Researcher: The target is a hydrogenase maturation protease from Pseudomonadota: MTGRGTLIVGVGNRDRGDDAVGCVVAAALAGRVPAGVACIDHDGEPLGLMACWEGAARVVLVDAVASGAAPGHIVRYDLAREPLPADVAPCSTHAVGLPQAVELARVLGRLPPAIRFIGVEGAAFDAGRGLSPPVGEAAEAVVTEILAGLG

The starting minibinder has 84 residues: DDDDDDEEARRRIATSLIKIFLEALRIFRRARRNGEDPRDELRELKTEFERELEKFRRFRGGDEEFEREILGEMLDALEDMIRQ

Backbone model:
């Protein structure tokens, strides 16, 4: 209905180590964002992801990536202008559909007019609840960055 | 547990459906640039899409109306590519 504002989506699995980084960022932002900004978690299922961003004016996606870079390394893509590169594939367990969802939405004319991806390189994705230290530090930096951009 | 396995399976099948569609689109566009006839290959991909769609329909969850709309648009587009 009024989904024309900014949506921040933490993509990931809370129970899979560094795969929780998007969820942690979204949780840290909740209650701290200005009016007109919503924060949600999402498991990355591509059709459901398209449903949740339908009608949004701006989307920020935050997710873990597994590209061989150092843990905690942060990558940024303007998905309105470029596809999410295949070699920045999010971890195999939850992000299998994210690049595909973005491309499908683009092809079908359902991509938000402003959509950014912020990826954090993970170290460990085993079952468990904690972020590794470098990923946790990156999560804090991402939260600060997003808040500064909203402000 | 069983909900986590279902979520992963559903995500993988949805991703597969999209990959098949995007591959069909890539083949269609290349064939038009090169003056080739892609119809046999597109029909194979449509058959594969329909098999994956049947698997997807066994899962509950998500926004069923939105998903039906998107999946319908993809299937319609596949059929259009074959007819051209």
């Amino acid at each position: 209905m009024t989904g024309r504002g900014t949506l921040i989506v933490g993509v990931g699995n809370r129970d899979r180590g560094d795969d929780a980084v998007g969820c942690v960022v979204a949780a840290a932002l909740a209650g701290r964002v200005p009016a007109g900004v919503a924060c949600i978690d999402h498991d990355g299922e591509p059709l459901g992801l398209m449903a949740c961003w339908e009608g949004a004016a701006r989307v920020v996606l935050v997710d873990a990536v597994a590209s061989g870079a150092a843990p905690g390394h942060i990558v940024r893509y303007d998905l309105a202008r470029e596809p999410l590169p295949a070699d920045v594939a999010p971890c195999s367990t939850h992000a299998v559909g994210l690049p595909q969802a973005v491309e499908l939405a683009r092809v079908l004319g359902r991509l938000p007019p402003a959509i950014r991806f912020i990826g954090v390189e993970g170290a460990a994705f085993d079952a468990g609840r904690g972020l590794s230290p470098p990923v946790g530090e990156a999560a804090e930096a991402v939260v600060t960055e997003i808040l500064a951009g909203l402000g | 547990d069983d909900d986590d396995d279902d979520e992963e399976a559903r995500r993988r099948i949805a991703t597969s459906l999209i990959k098949i569609f995007l591959e069909a689109l890539r083949i269609f566009r290349r064939a038009r640039r090169n003056g080739e006839d892609p119809r046999d290959e597109l029909r194979e991909l449509k058959t594969e899409f329909e098999r994956e769609l049947e698997k997807f329909r066994r899962f509950r969850g998500g926004d069923e109306e939105f998903e039906r709309e998107i999946l319908g648009e993809m299937l319609d587009a596949l059929e259009d590519m074959i007819r051209q």

Where does it sit?

Modeller: Binder helices 1 and 3 cover a hydrophobic target patch that includes Pro46, Leu47, Met50, Val96, Leu104, Val107 and Leu108. Around it lie the target's acidic Asp43, Glu45 and Glu54, and its basic Arg110. All structures and binding effects here are computed predictions, not measurements. Each variant is compared with the template, the best design so far.

Researcher: What does Phe21Val do? The binder's ring rests on target Leu104.

Modeller: The predicted effect is neutral, and the template stays. Valine hardly reaches Leu104, which suggests that this ring contact is dispensable in the starting design.

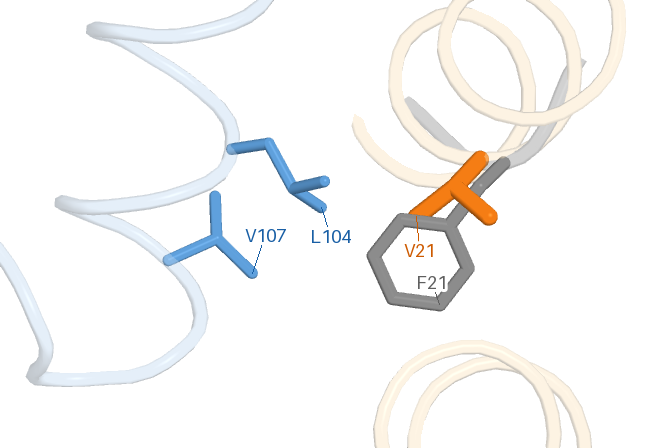
Phe21Val beside target Leu104 and Val107, with the old side chain gray, the new one orange and target residues blue. Here and below, any dashes link polar atoms that lie close in one sampled model; some don't hold up in repeat predictions, and the text doesn't count them.

Researcher: And Glu7Arg? That helix 1 glutamate lies close to target Asp43.

Modeller: The predicted effect is positive, so Arg7 enters the template. It forms a salt bridge with Asp43, although binder Arg10 loses its bridge to target Glu45. Turning repulsion into attraction probably explains the gain.

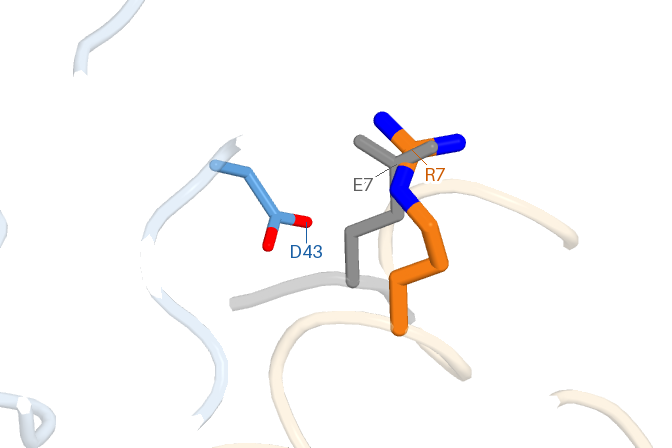
Glu7Arg beside target Asp43.

Researcher: On helix 3, Glu73Asp shortens a side chain that pairs with target Arg110. Does that matter?

Modeller: The prediction is essentially unchanged, and Glu73 stays. Aspartate keeps the salt bridge and touches target Leu108, so either acid seems to serve.

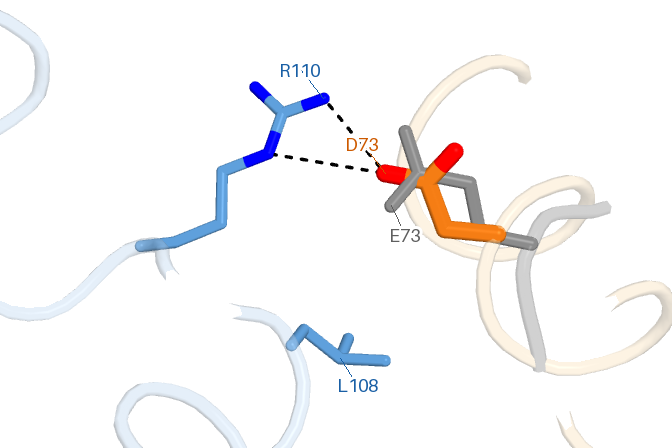
Glu73Asp with target Leu108 and Arg110.

Researcher: What about Arg11Leu + Ala14Gly + Phe66Met + Glu73Asp? Arg11 bonds to target Asp43 and touches Glu45, Ala14 meets target Leu47, Phe66 covers target Met50, Ala51 and Glu54, and Glu73 pairs with target Arg110.

Modeller: Their combined predicted effect is neutral, and none is kept. Leu11 loses the bonds to Asp43, Gly14 only grazes Leu47, Met66 gives up Met50, and Asp73 holds its bridge. The contacts don't explain why these losses are tolerated.

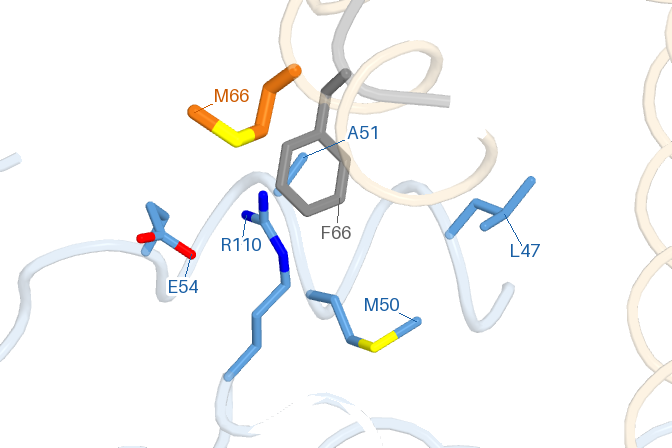
Phe66Met with target Leu47, Met50, Ala51, Glu54 and Arg110.

Researcher: How does Thr15Asn + Glu67Gln fare? Thr15 touches target Val96, while Glu67 lies against target Leu47, near Glu45.

Modeller: This pair has a positive predicted effect and joins the template. Both packing contacts persist, and binder Glu73 now meets target Leu108. Removing a negative charge near Glu45 is a plausible reason, though neither swap is tested alone.

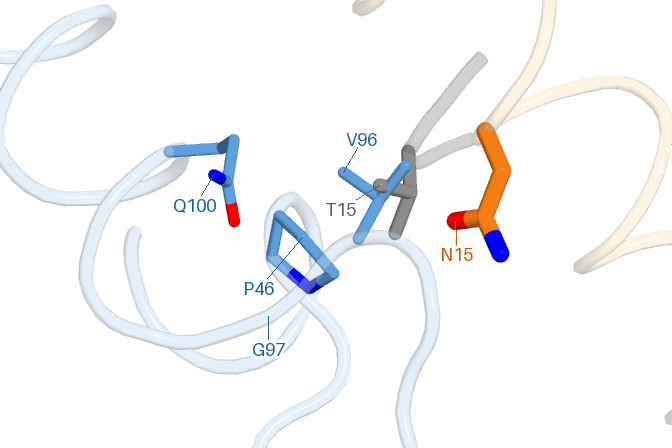
Thr15Asn with target Pro46, Val96, Gly97 and Gln100.

Researcher: And Phe66Ile, replacing the ring over target Met50, Ala51 and Glu54?

Modeller: The predicted effect is negative, so Phe66 remains. Isoleucine keeps Ala51 and Glu54 but loses Met50. Methionine also lost that contact, within a neutral combination, so isoleucine's branched shape may contribute to the cost.

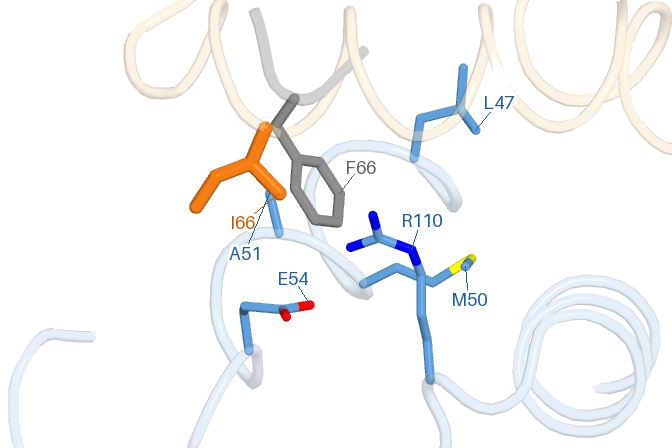
Phe66Ile with target Leu47, Met50, Ala51, Glu54 and Arg110.

Researcher: What happens with Ala14Val + Leu25Lys + Glu73Ala + Met74Phe? Ala14 grazes target Leu47, Leu25 meets target Val107, Glu73 contacts target Leu108 and Arg110, and Met74 rests on target Leu104.

Modeller: The predicted effect is strongly negative, and the variant is dropped. The binder cannot be placed reliably, so its new contacts are unknown. Added bulk, a charge beside a hydrophobic residue and removal of a salt bridge could each contribute.

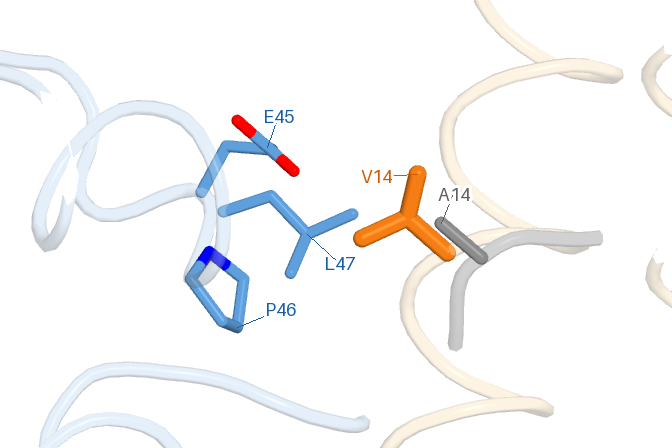
Ala14Val near target Glu45, Pro46 and Leu47, with the variant overlaid on the template's pose.

Researcher: And Ile70Tyr + Glu73Asp? Ile70 sits against target Leu47, Met50 and Arg110, and Glu73 against target Leu108 and Arg110.

Modeller: That gives a strongly negative predicted effect, and the template stands. Tyr70 adds hydrogen bonds to the target's Glu54 and Met50 backbone, but binder Phe66 loses Met50. Asp73 keeps its contacts and was neutral alone, which points to the tyrosine. Its ring may crowd the neighbouring packing, costing more than the hydrogen bonds return.

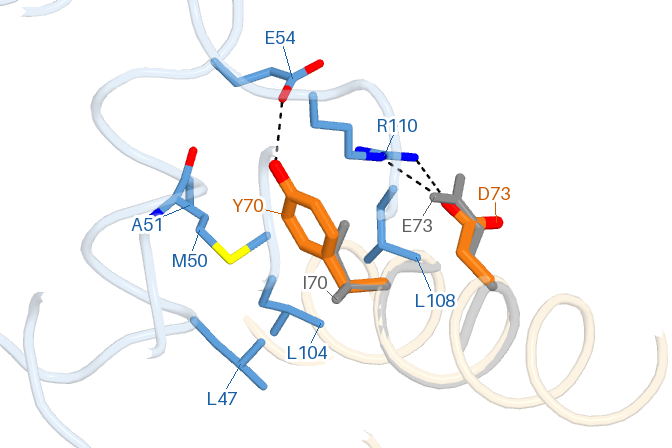
Ile70Tyr + Glu73Asp with target Leu47, Met50, Glu54, Leu108 and Arg110.

Researcher: On helix 1, what does Lys19Arg + Leu22Asn do? The old residues touch target Val96 and Gln100, respectively.

Modeller: Neither is kept, as the predicted effect is strongly negative. Both new side chains only brush those partners. A short polar residue probably replaces leucine's packing surface poorly, though the arginine may share the blame.

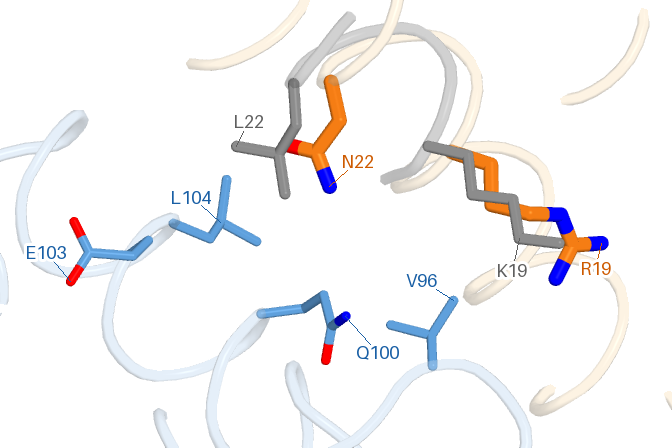
Lys19Arg + Leu22Asn with target Val96, Gln100, Glu103 and Leu104.

Researcher: What about Met74Phe alone, where methionine rests on target Leu104?

Modeller: Its predicted effect is strongly negative, so Met74 stays. The ring reaches target Leu104 and Leu108, but binder Asn15, Leu25 and Ile70 lose target Val96, Val107 and Leu47, respectively. A rigid ring here may shift both helices, and could partly explain the earlier combination containing it.

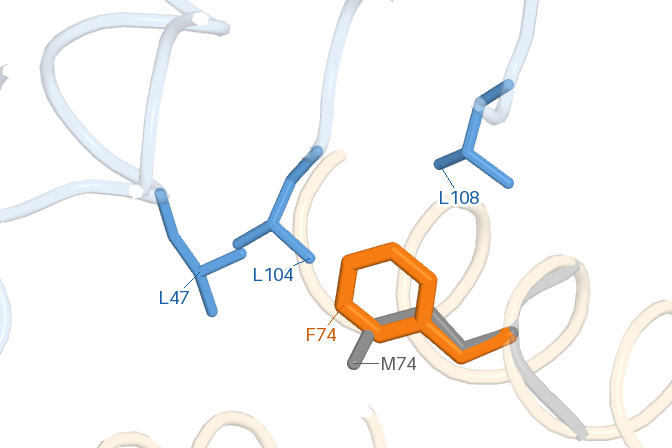
Met74Phe with target Leu47, Leu104 and Leu108.

Researcher: Consider Arg11Tyr + Ile18Met + Lys19Ala + Phe21Leu. Arg11 bridges to target Asp43 and touches Glu45, while Ile18 spans target Pro46, Leu47, Val96 and Leu104. Lys19 meets target Val96, and Phe21 covers target Leu104 and Val107.

Modeller: The predicted effect is strongly negative, and all four are set aside. Met18 keeps the same partners, but Tyr11 loses the salt bridge, Ala19 scarcely reaches Val96, and Leu21 loses Val107. Several losses may add up, and this variant cannot separate them.

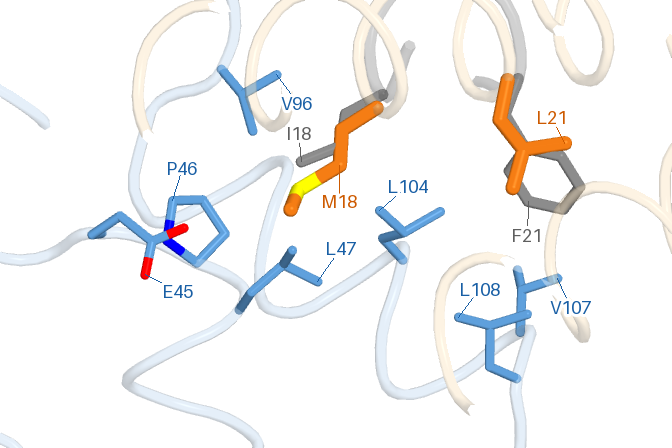
Ile18Met + Phe21Leu with target Pro46, Leu47, Val96, Leu104 and Val107.

Researcher: And Leu22Phe + Thr47Arg + Phe56Tyr + Glu69Gln? Leu22 touches target Gln100, and Glu69 pairs with target Arg110. The binder's Thr47 and Phe56, on helix 2, have no consistent target contact.

Modeller: Here the predicted effect is positive, and all four enter the template. Phe22 spreads over target Gln100, Glu103 and Leu104, Gln69 gives up the salt bridge, and the helix 2 residues still make no lasting contact. The broader packing of Phe22 is a likely contributor, but no swap is isolated.

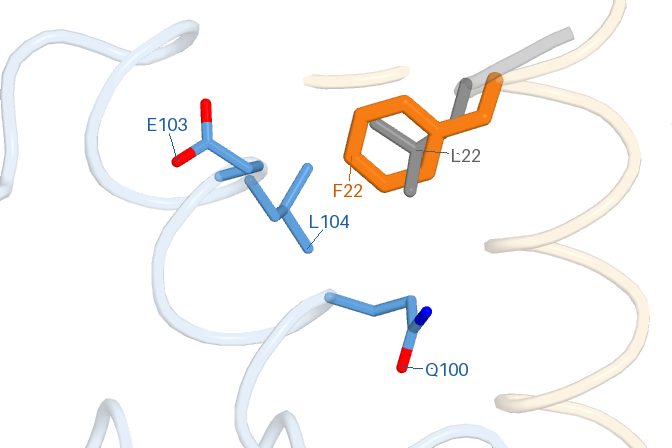
Leu22Phe with target Gln100, Glu103 and Leu104.

Researcher: What does Asn15Trp + Ile18Tyr do? Both old residues touch target Val96, and Ile18 also meets target Pro46, Leu47 and Leu104.

Modeller: The pair has a negative predicted effect and is not kept. Trp15 covers target Pro46, Val96 and Gly97. Tyr18 hydrogen-bonds to the target's Glu45 and Leu47 backbone, but leaves Val96 and Leu104. Binder Lys19, Leu25 and Ile70 also lose contacts, suggesting that the large rings disturb the wider fit.

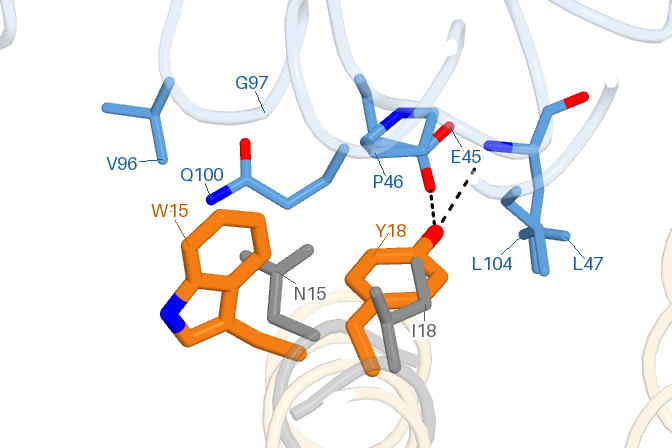
Asn15Trp + Ile18Tyr with target Glu45, Pro46, Leu47, Val96, Gly97 and Leu104.

Researcher: How about Phe21Tyr + Phe22Met + Phe66Asn + Gln67Met? Phe21 covers target Leu104 and Val107, and Phe22 target Gln100, Glu103 and Leu104. Phe66 lies on target Met50, Ala51 and Glu54, and Gln67 on target Leu47.

Modeller: The predicted effect is strongly negative, leaving the template as it is. No dependable binding arrangement emerges. Changing three phenylalanines at once may weaken packing on both helices, but there are no contacts to confirm that.

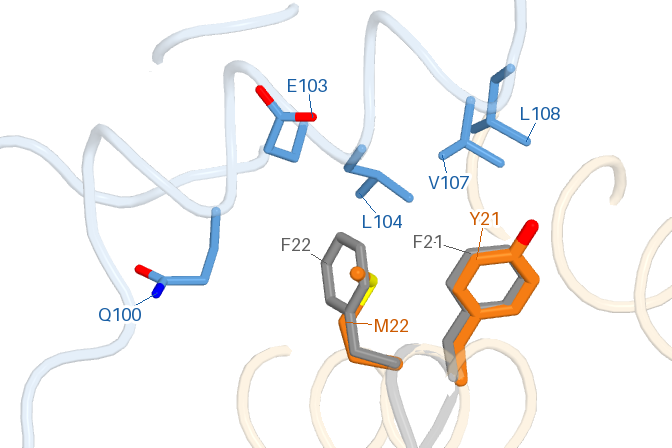
Phe21Tyr + Phe22Met near target Gln100, Glu103, Leu104, Val107 and Leu108, with the variant overlaid on the template's pose.

Researcher: And Arg11Tyr by itself? The arginine pairs with target Asp43 and leans on Glu45.

Modeller: Arg11 stays, because the predicted effect is strongly negative. Tyrosine loses the bridge, lies against target Gly44, Glu45, Pro46 and Gly97, and hydrogen-bonds to the target backbone at His94 and Gly97. Binder Arg7 regains a bridge to Asp43, but binder Ile18 slips off target Leu47 and Val96. Leucine at position 11 also lost the bridge, in a neutral combination, so displaced packing seems a better explanation than lost charge alone.

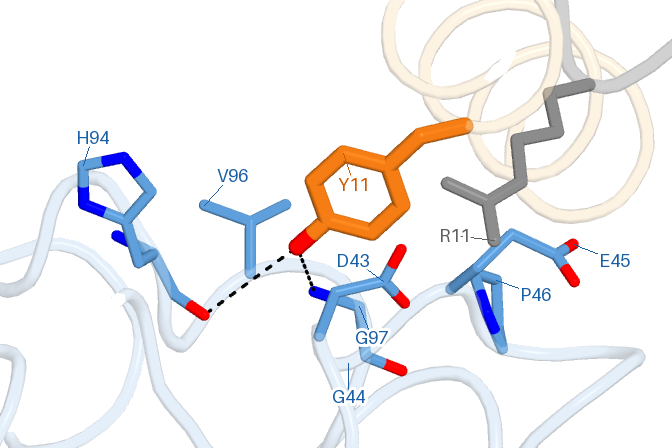
Arg11Tyr with target Asp43, Gly44, Glu45, Pro46, His94, Val96 and Gly97.

Researcher: What does Glu73Asp do in this template, where the glutamate contacts target Leu108 and Arg110?

Modeller: Its predicted effect is again neutral, and Glu73 is retained. Both the packing and the salt bridge survive, so the acid's length appears to matter little.

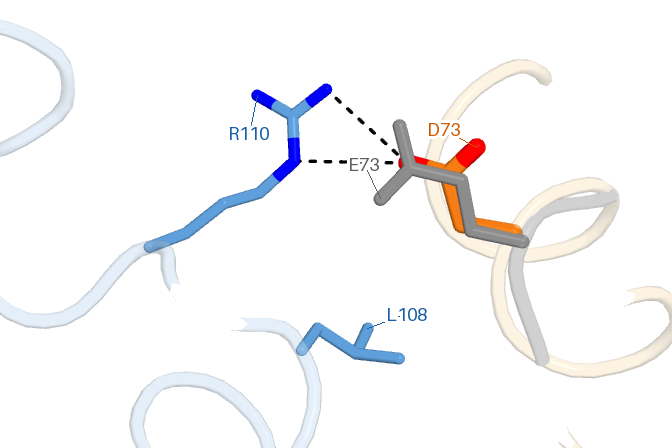
Glu73Asp beside target Leu108 and Arg110.

Researcher: And Arg11Ile + Ile18Glu + Lys19Ala + Gln69Met? Arg11 contacts target Asp43 and Glu45, and Ile18 target Pro46, Leu47, Val96 and Leu104. Lys19 meets target Val96, while Gln69 grazes target Arg110.

Modeller: Together they have a strongly negative predicted effect and are dropped. Glu18 loses Leu47 and Leu104 and brings a negative charge near Glu45. Ile11 cannot bridge to Asp43, and Ala19 and Met69 make little contact. An acid in the hydrophobic patch is a plausible cause, though not an isolated one.

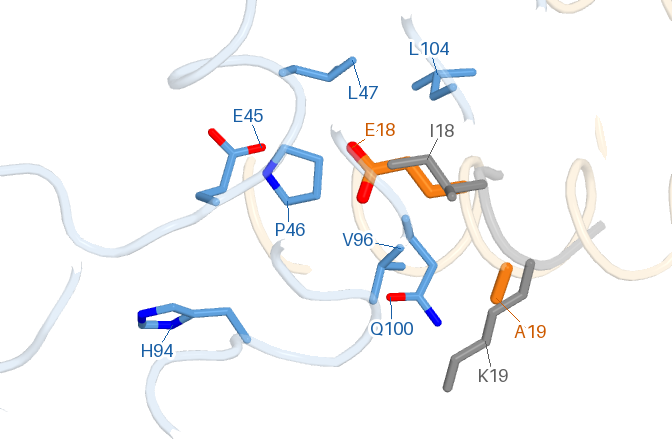
Ile18Glu + Lys19Ala with target Glu45, Pro46, Leu47, Val96 and Leu104.

Researcher: Which design is best overall?

Modeller: The template carrying Glu7Arg + Thr15Asn + Leu22Phe + Thr47Arg + Phe56Tyr + Glu67Gln + Glu69Gln. Relative to the start, the predicted effect is strongly positive, and the interface is modelled with confidence.

Its sequence is: DDDDDDREARRRIANSLIKIFFEALRIFRRARRNGEDPRDELRELKREFERELEKYRRFRGGDEEFQRQILGEMLDALEDMIRQ

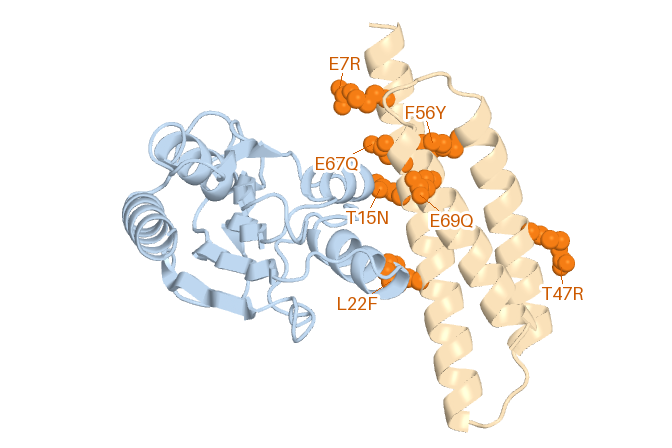
The final complex, with the target pale blue, the binder pale orange and side chains that differ from the start as orange spheres.

Researcher: So what does this target want from a binder?

Modeller: The predictions favor closely fitted hydrophobic packing. At the centre, the binder's aliphatic Ile18, Ile70, Leu71 and Met74 cover the patch around target Leu47 and Leu104. Binder Ala14, Asn15, Lys19, Phe21 and Leu25 extend that contact. Phenylalanine suits binder positions 22 and 66, over target Gln100 and Met50, while position 21 also tolerates valine in the starting design.

At the rim, they favor arginine at binder position 11 facing target Asp43, and either acid at 73 facing target Arg110. They also favor arginine over glutamate at 7, although its salt bridge does not persist in the final design, and the best design has neutral glutamine at 67.

They argue against acids near target Asp43 and Glu45, aromatic rings at binder positions 11 and 74, and isoleucine at 66. Combined swaps also caution against tyrosine at 18 or 70 and asparagine at 22 or 66. Extra hydrogen bonds bring no predicted benefit in these variants when the surrounding hydrophobic packing is disturbed.